The target is the bacterial UPF0301 protein DRQ39_01985, or possibly one domain of it. Its site consists mostly of strands and loops, with a small contribution from a helix.

Target sequence: MAISLKNHFLIAMPSLNDTFFYHSVIYLCEHDDEGAMGLIINRPTQIMLDELLAHININCDSAPPKTTPILFGGPVQKSQGLVLHDSAGNWNSSKQISDHIFLTTSTDILKTIGTDEGPKHTLVALGYAGWGAGQLEQEIADNSWLTVAANDDILFHTPSKQRWQAAATLLGIDINLISDMVGHA

The binder is a nanobody with this starting sequence: QWQLVESGGGLVQAGGSLRLSCTASGFSIFMRTMGWYRQTAGNEREWVAFIDIGGDTKYADSVKGRFTISRDNAKNTVYLQMNSLKPEDTAVYYCATIRFFYTRGYVKKTYWGQGTPVTVSS

Backbone model:
Amino acid sequence: MAISLKNHFLIAMPSLNDTFFYHSVIYLCEHDDEGAMGLIINRPTQIMLDELLAHININCDSAPPKTTPILFGGPVQKSQGLVLHDSAGNWNSSKQISDHIFLTTSTDILKTIGTDEGPKHTLVALGYAGWGAGQLEQEIADNSWLTVAANDDILFHTPSKQRWQAAATLLGIDINLISDMVGHA
Amino acid sequence: QWQLVESGGGLVQAGGSLRLSCTASGFSIFMRTMGWYRQTAGNEREWVAFIDIGGDTKYADSVKGRFTISRDNAKNTVYLQMNSLKPEDTAVYYCATIRFFYTRGYVKKTYWGQGTPVTVSS
């Protein structure tokens, strides 16, 4: 693979009928010769961020919005919390993905959300999507995914339920028209 | 292209300590569950310890309280601190990286290093 798709969106083609990935958009955090890893960013759960913080016994007077749902990030390690965010801070387990975007897997960041010391924008997910060596490349070749460079506006300023169409729009595509065409050959 | 390289093995007297290191090249350990296994001649490989991507650890009963697994993602390295060593800890120790992914079901794939021998003399 000559070009990494790290920091790209994967946009599920309408023909992809997998239970976890139907109409999904994935933010790709890692992509190399040994595989890939990403987060579904348009699948909210019924778990709210303040409920998660209470469950893990984190009390914060500057609490994040109570109505912010936690995302289903994918079917791998469904109890593992992952935070996409925009802070270069000193988190116990964190990796920079792009100039603006970090992925943190340690719980220390959760105490800082909504404070001056923490990130300005976050996505909190449980679980992730993982691909083995060559798997993502084959799925793209099989037309399961469209790819586009990610942007912060879709990650942090677009409602999660709109992200699938918004990502396709970056490519100049009306993804719903493609779905209609698959039904009527 | 990628490898796991173990180091730090050797001969030590019972009651002593060793620190094993495993450095990955060609890939990042950040999103990998990492582990240590050991094997004596004529026996199956025995699990020793895991550390997941969030830093949570698990240990085999035979080593709890004596061994500590840790990771340094910036150095792309995982460690096994082995204290209070016993002759029964003598084995070849293998670093492992574990990938989880989903295709038509949940898949766990384990990759191994070459191993580093540890001998604990009585």
């Amino acid at each position: 693979m000559a070009i990494s798709l790290k920091n790209h969106f994967l946009i599920a083609m309408p023909s992809l009928n997998d239970t976890f990935f139907y109409h999904s958009v994935i933010y790709l955090c890692e992509h190399d010769d040994e595989g890939a890893m990403g987060l579904i960013i348009n699948r909210p759960t019924q778990i709210m961020l303040d409920e998660l913080l209470a469950h893990i016994n984190i009390n914060c007077d500057s609490a994040p919005p109570k109505t912010t749902p936690i995302l289903f990030g994918g079917p791998v390690q469904k109890s593992q919390g992952l935070v996409l965010h925009d802070s270069a801070g000193n988190w116990n387990s964190s990796k920079q993905i792009s100039d603006h975007i970090f992925l943190t897997t340690s719980t220390d960041i959760l105490k800082t959300i909504g404070t001056d010391e923490g990130p300005k924008h976050t996505l909190v997910a449980l679980g992730y999507a993982g691909w083995g060596a060559g798997q993502l490349e084959q799925e793209i070749a099989d037309n399961s995914w469209l790819t586009v460079a990610a942007n912060d506006d879709i990650l942090f300023h677009t409602p999660s339920k709109q992200r699938w169409q918004a990502a396709a729009t970056l490519l100049g595509i009306d993804i719903n028209l493609i779905s209609d065409m698959v039904g009527h050959a | 292209q990628w490898q796991l390289v173990e180091s730090g093995g050797g001969l030590v007297q019972a009651g002593g300590s060793l620190r094993l290191s495993c450095t990955a090249s060609g890939f990042s350990i950040f999103m990998r569950t990492m582990g240590w296994y050991r094997q004596t001649a004529g026996n199956e490989r025995e699990w020793v310890a895991f550390i997941d991507i969030g830093g949570d650890t698990k240990y085999a009963d035979s080593v709890k309280g004596r061994f500590t697994i840790s990771r340094d993602n910036a150095k792309n390295t995982v460690y096994l601190q082995m204290n209070s060593l016993k002759p029964e800890d003598t084995a070849v120790y293998y670093c492992a990286t574990i990938r989880f992914f989903y295709t038509r079901g949940y898949v766990k794939k384990t990759y191994w290093g070459q191993g580093t021998p540890v001998t604990v003399s009585s």

Every structure and binding effect described here is a computational prediction, not a measurement. Numbering runs sequentially along each chain, without an antibody scheme. All mutations are in the binder, and each variant is made from and compared with the parent, the best design so far.

Problem: With Ile53 to Val and Gly54 to Ser in CDR2, does the variant still hold onto the target as well as before?

Solution: No, it is predicted to hold on less well. Ile53 packs against target Gln80 and Tyr128, while Gly54 brushes target Gln80 and Thr105. The variant has no reliable pose, so reduced packing by valine and crowding by serine are only possibilities.

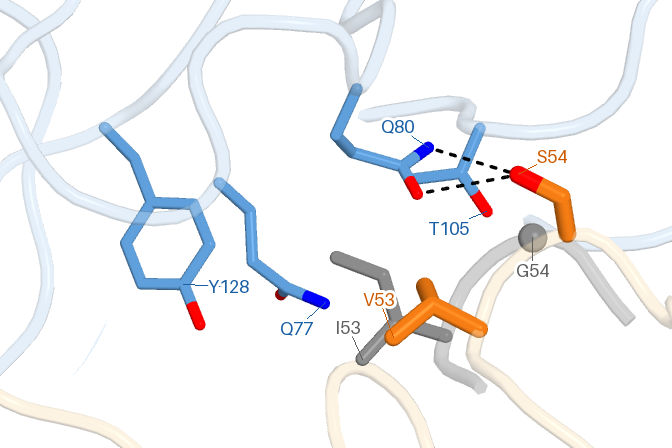
Ile53 to Val and Gly54 to Ser, with old side chains gray, new ones orange, and target residues, including Gln80 and Tyr128, blue. In every panel, a dashed line is a polar contact in that particular model; only those that persist from model to model count as bonds in the text.

Problem: Do Phe27 to Tyr, Phe30 to Tyr, Phe101 to His and Tyr106 to Lys favour binding or disfavour it?

Solution: They disfavour it in the model, leaving the binder's placement uncertain. Phe27 has no steady contact, but Phe30 in CDR1 lies against target Leu103, and in CDR3, Phe101 and Tyr106 meet target Trp131 and Val76 respectively. Added polarity may suit these nonpolar partners poorly.

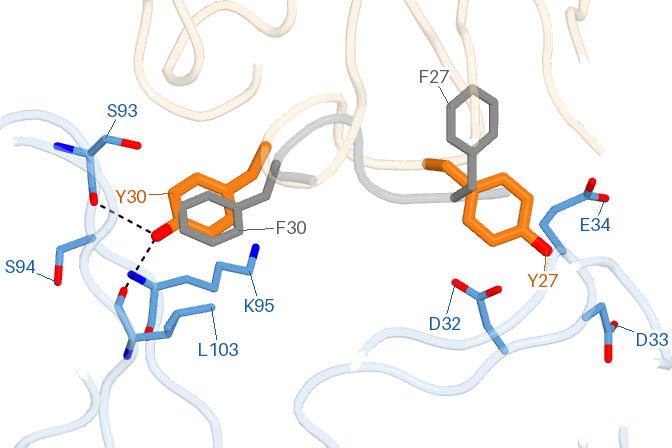
Phe30 to Tyr and Phe27 to Tyr, with target Glu34, Lys95 and Leu103.

Problem: What happens to affinity when Phe30 to Tyr and Tyr102 to Thr are introduced?

Solution: Predicted affinity falls, and no clear pose emerges. Tyr102 in CDR3 rests on target Phe20 and Pro75, which a short threonine probably cannot span. The hydroxyl added at position 30 may also contribute.

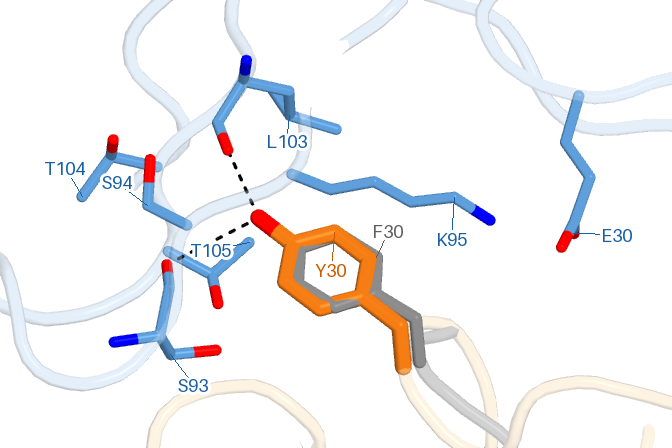
Phe30 to Tyr, with target Ser93, Lys95 and Leu103.

Problem: What happens to binding if we go with Phe101 to Tyr and Thr103 to Ser in CDR3?

Solution: Predicted binding improves, and this variant becomes the parent. Tyr101 keeps a ring against target Gly130, Trp131 and Gly132, where glycines can let a flat side chain approach the backbone. Ser103 only grazes target Gln135, which threonine packs against, and binder Ile53 gains a backbone hydrogen bond to target Ser93. Neither mutation can be credited alone.

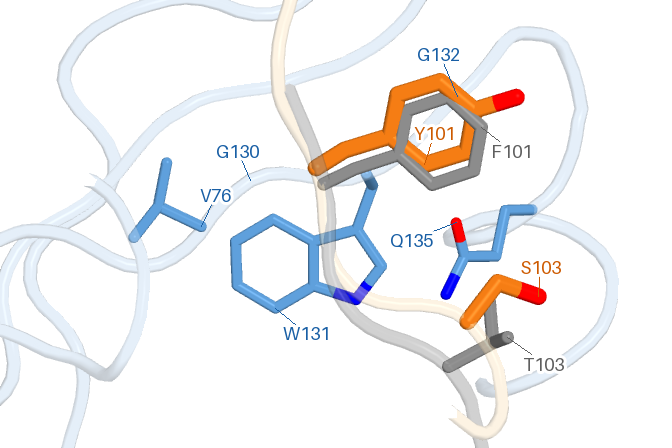
Phe101 to Tyr and Thr103 to Ser, with target Trp131 and Gln135.

Problem: Is binding gained or reduced with Ile53 to His and Tyr101 to Leu?

Solution: It is greatly reduced in the prediction, with no dependable pose. Histidine brings a polar ring where isoleucine meets target Gln80 and Thr105, and branched leucine may fit the target's glycines less well than flat tyrosine.

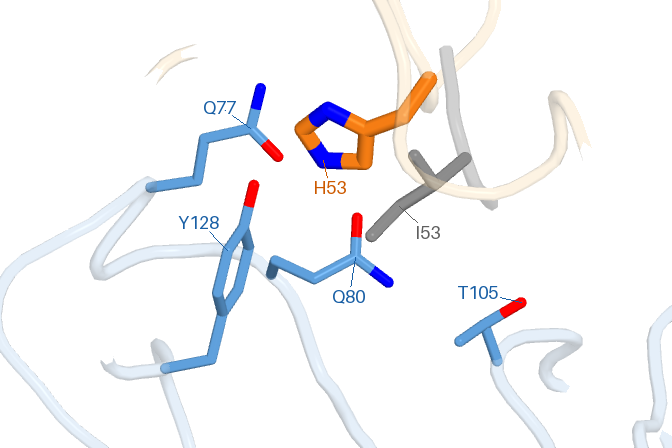
Ile53 to His, with target Gln80, Thr105 and Tyr128.

Problem: Is binding lost with Met31 to Phe and Ile53 to Leu?

Solution: No, a gain is predicted, and both mutations carry forward. In CDR1, Phe31 keeps methionine's contacts with target Glu30 and Met37 and trades target Tyr128 for Cys29 and Lys95, perhaps filling this strand surface better. Leu53 keeps target Thr105 but releases Gln80 and Ser93. Binder Arg99 also gains salt bridges to target Glu30 and Asp32, so the benefit may have several sources.

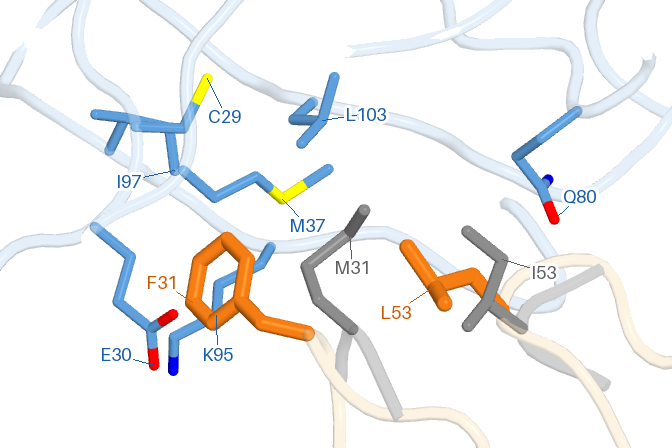
Met31 to Phe and Ile53 to Leu, with target Cys29, Met37 and Gln80.

Problem: With Asp52 to Asn, Leu53 to Ile, Phe100 to Arg and Tyr106 to Pro, does the variant hold on as well as before?

Solution: No, its modelled grip is weaker. Asn52 gains a hydrogen bond to target Gln80 and Ile53 packs more widely, but CDR3 losses seem to outweigh this. Arg100 loses target Gln77, Pro106 gives up tyrosine's hydrogen bonds to target Pro75 and Lys78, and binder Tyr102 loses its backbone bond to target Gly130.

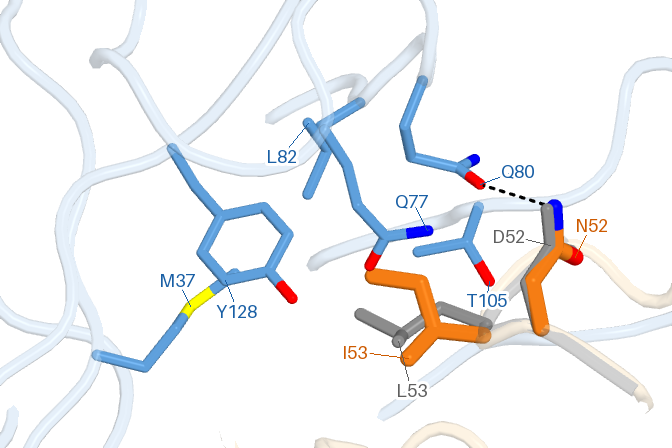
Leu53 to Ile and Asp52 to Asn, with target Gln80, Thr105 and Tyr128.

Problem: Do Thr33 to Ile and Phe100 to Tyr favour binding or disfavour it?

Solution: They are predicted to disfavour it. Ile33 in CDR1 newly reaches target Gln77, while Tyr100 loses that contact and keeps target Val76. Binder Arg99 and Tyr106 lose polar links to target Asp32 and Lys78 respectively, suggesting an unsettled CDR3.

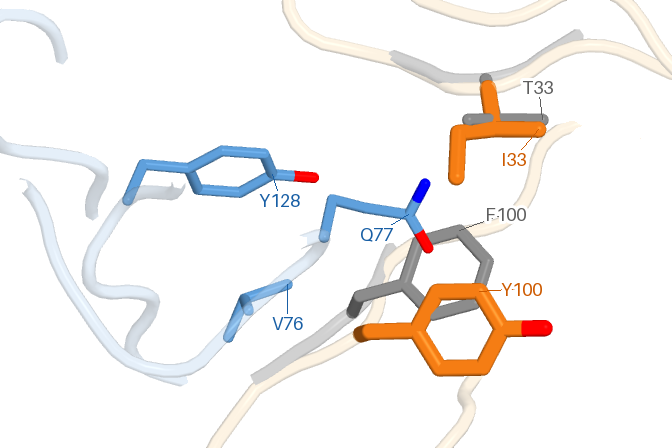
Phe100 to Tyr and Thr33 to Ile, with target Val76 and Gln77.

Problem: What happens to affinity when Phe31 to His and Asp52 to Ser are introduced?

Solution: Computed affinity falls sharply, and the pose is unresolved. Asp52 only skims target Gln80, so the likelier cause is a smaller, polar ring replacing Phe31 against target Cys29 and Met37.

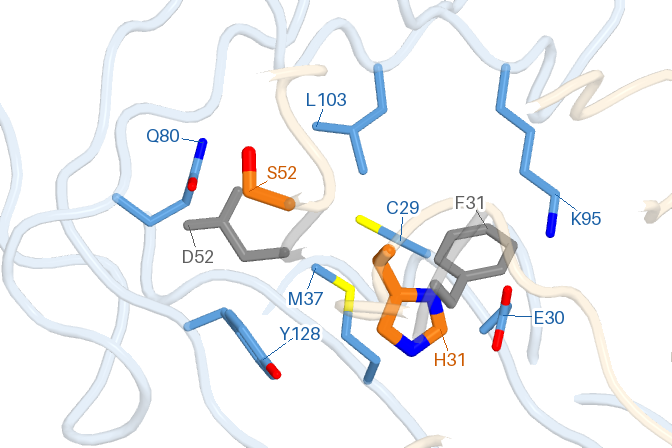
Phe31 to His and Asp52 to Ser, with target Cys29, Met37 and Gln80.

Problem: What happens to binding if we go with Phe30 to Asn, Phe100 to Gln, Tyr101 to Val and Tyr102 to Leu?

Solution: Predicted binding gets much weaker, with no trustworthy placement. Four rings that cover target Leu103, Val76, Trp131 and Phe20 respectively disappear together, probably removing too much packing surface.

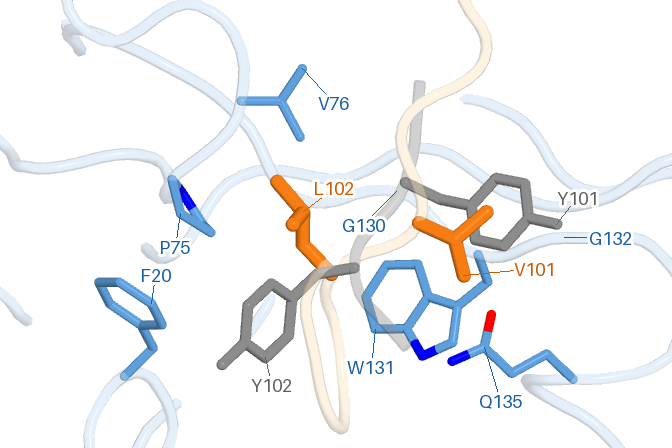
Tyr102 to Leu and Tyr101 to Val, with target Phe20, Pro75 and Trp131.

Problem: Is binding gained or reduced with Phe31 to Asn and Gly54 to Leu?

Solution: It is heavily reduced in the model, which finds no convincing pose. Small, polar asparagine is unlikely to replace Phe31's packing, and leucine may crowd target Gln80, Thr105 and Ser106, which even glycine brushes.

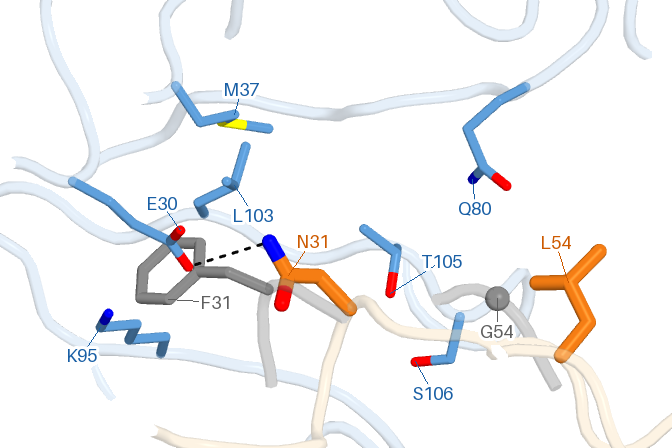
Phe31 to Asn and Gly54 to Leu, with target Met37, Gln80 and Thr105.

Problem: Is binding lost with Ser28 to Thr, Tyr102 to Phe, Ser103 to Arg and Tyr111 to Glu?

Solution: Yes, predicted binding declines. Thr28 stays peripheral, Phe102 keeps tyrosine's contacts, and Arg103 leans on target Gln135. However, Glu111 in CDR3 loses tyrosine's hydrogen bond to target Glu34, and binder Arg99 loses its bridge to target Glu30. This acidic patch may repel the new glutamate.

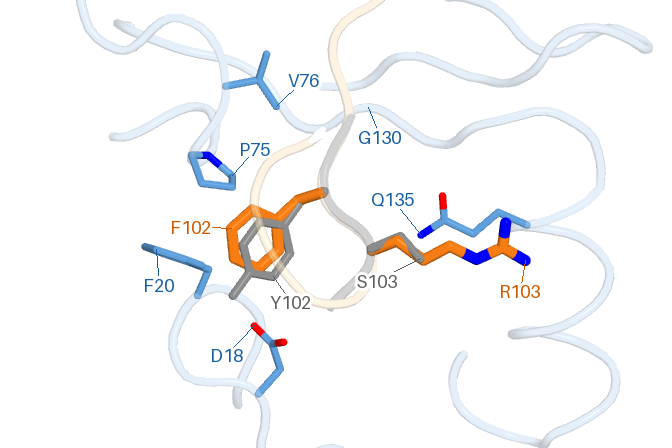
Tyr102 to Phe and Ser103 to Arg, with target Phe20, Pro75 and Gln135.

Problem: With Arg32 to Tyr and Tyr101 to Ser, does the variant still hold on as well?

Solution: No, it is expected to hold on far less well, and its pose is uncertain. Tyrosine cannot reproduce the salt bridge from Arg32 in CDR1 to target Glu30, and serine probably leaves target Gly130 through Gly132 largely uncovered.

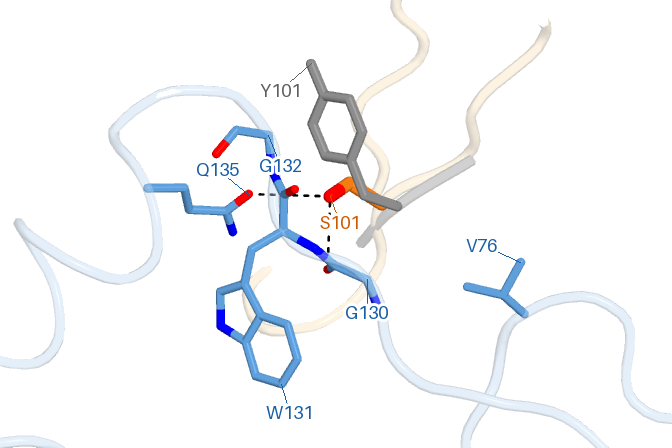
Tyr101 to Ser, with target Gly130, Trp131 and Gly132.

Problem: Do Arg32 to Gly, Leu53 to Gln, Arg99 to Asp and Tyr106 to Val favour binding or disfavour it?

Solution: They strongly disfavour it in the prediction, leaving no settled pose. Both arginines bridge to the target's acidic patch, which aspartate may instead repel. The side chains resting on target Thr105 and Pro75 change too, so charge may be only part of the cause.

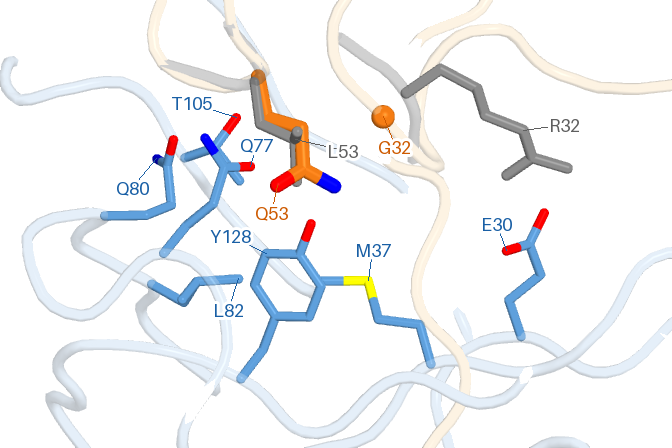
Leu53 to Gln and Arg32 to Gly laid onto the parent's pose, with target Glu30, Gln80 and Thr105.

Problem: What happens to affinity when Arg32 to Leu, Leu53 to Phe, Phe100 to Asn and Ser103 to Asn are introduced?

Solution: Predicted affinity falls steeply, and the binder cannot be placed reliably. Possible causes include the missing bridge to target Glu30, extra bulk beside target Thr105, and loss of the ring against target Val76 and Gln77.

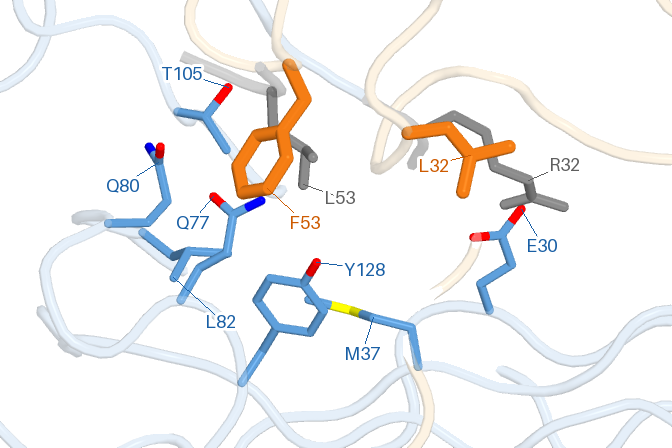
Leu53 to Phe and Arg32 to Leu, with target Glu30, Gln80 and Thr105.

Problem: What happens to binding if we go with Arg32 to His, Asp52 to Asn, Arg99 to Lys and Phe100 to Tyr?

Solution: Modelled binding improves, and all four carry forward. Both arginines' salt bridges vanish: His32 has no steady contact, and Lys99 instead hydrogen-bonds to the backbone of target Trp131. Tyr100 keeps target Val76 and Gln77, Asn52 still grazes target Gln80, and binder Tyr111 adds packing against target Glu34. These contacts do not readily explain the gain.

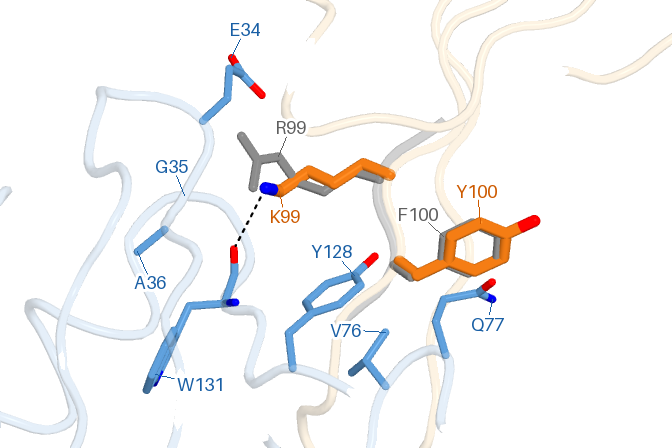
Arg99 to Lys and Phe100 to Tyr, with target Glu34, Val76 and Trp131.

Problem: Is binding gained or reduced with Tyr102 to Ile and Ser103 to Thr?

Solution: It is predicted to be reduced. Ile102 keeps target Pro75 but loses target Phe20 and the backbone bond to target Gly130. Binder Phe31 and Tyr106 also leave target Met37 and Pro75 respectively. Thr103's packing against target Gln135 and new hydrogen bonds to target Gln77 and Gln80 apparently cannot compensate.

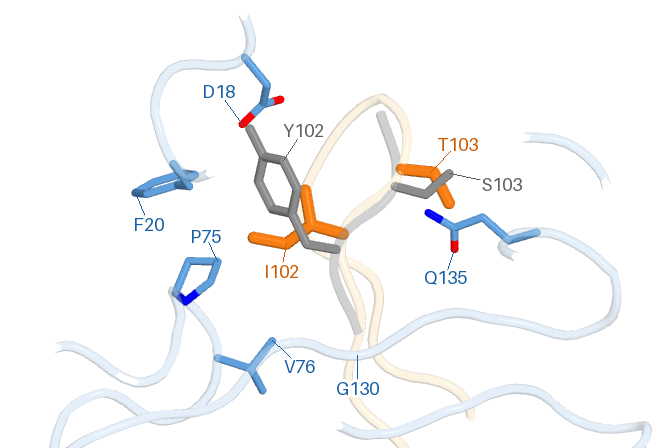
Tyr102 to Ile and Ser103 to Thr, with target Phe20, Gly130 and Gln135.

Problem: Is binding lost with Phe31 to Arg and Ser103 to Tyr?

Solution: Yes, computed binding declines. Arg31 forms salt bridges with target Glu30 and Asp32 but gives up target Cys29, Lys95 and Ile97. Tyr103 packs against target Gln135, while binder Lys99 and Tyr111 lose their hydrogen bonds. The new charge pairs seem not to repay these losses.

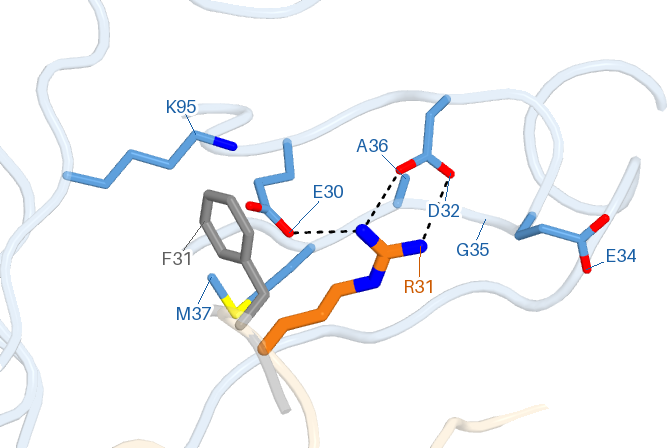
Phe31 to Arg, with target Glu30, Asp32 and Met37.

The best design therefore carries Met31 to Phe, Arg32 to His, Asp52 to Asn, Ile53 to Leu, Arg99 to Lys, Phe100 to Tyr, Phe101 to Tyr and Thr103 to Ser. It is predicted to bind far better than the start, with a confidently modelled interface.

Final sequence: QWQLVESGGGLVQAGGSLRLSCTASGFSIFFHTMGWYRQTAGNEREWVAFINLGGDTKYADSVKGRFTISRDNAKNTVYLQMNSLKPEDTAVYYCATIKYYYSRGYVKKTYWGQGTPVTVSS

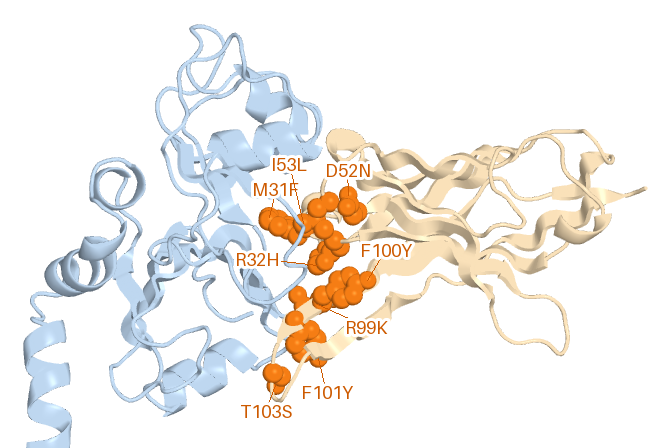
The final complex, with the target pale blue, the binder pale orange, and side chains that differ from the start as orange spheres.

What does this target want from a binder? The predictions favour aromatic packing in two regions. In CDR1, Phe30 and Phe31 cover the target's strands around Leu103 and Met37. In CDR3, rings at 100, 101 and 102 meet target Val76, the Gly130 to Gly132 stretch, and Phe20 respectively, while binder Tyr106 rests on target Pro75.

They also favour an aliphatic residue at binder position 53 beside Gly54, backbone hydrogen bonds from binder Leu53 and Tyr102, and a positive side chain at 99. Binder Lys109 and Tyr111 partner target Glu34, but salt bridges to target Glu30 and Asp32 appear optional.

The predictions argue against replacing the central rings with small or branched side chains, putting polar residues at 31, adding bulk at 53 or 54, and bringing acids toward the target's acidic patch. Because every variant combines mutations, each of these preferences remains an inference.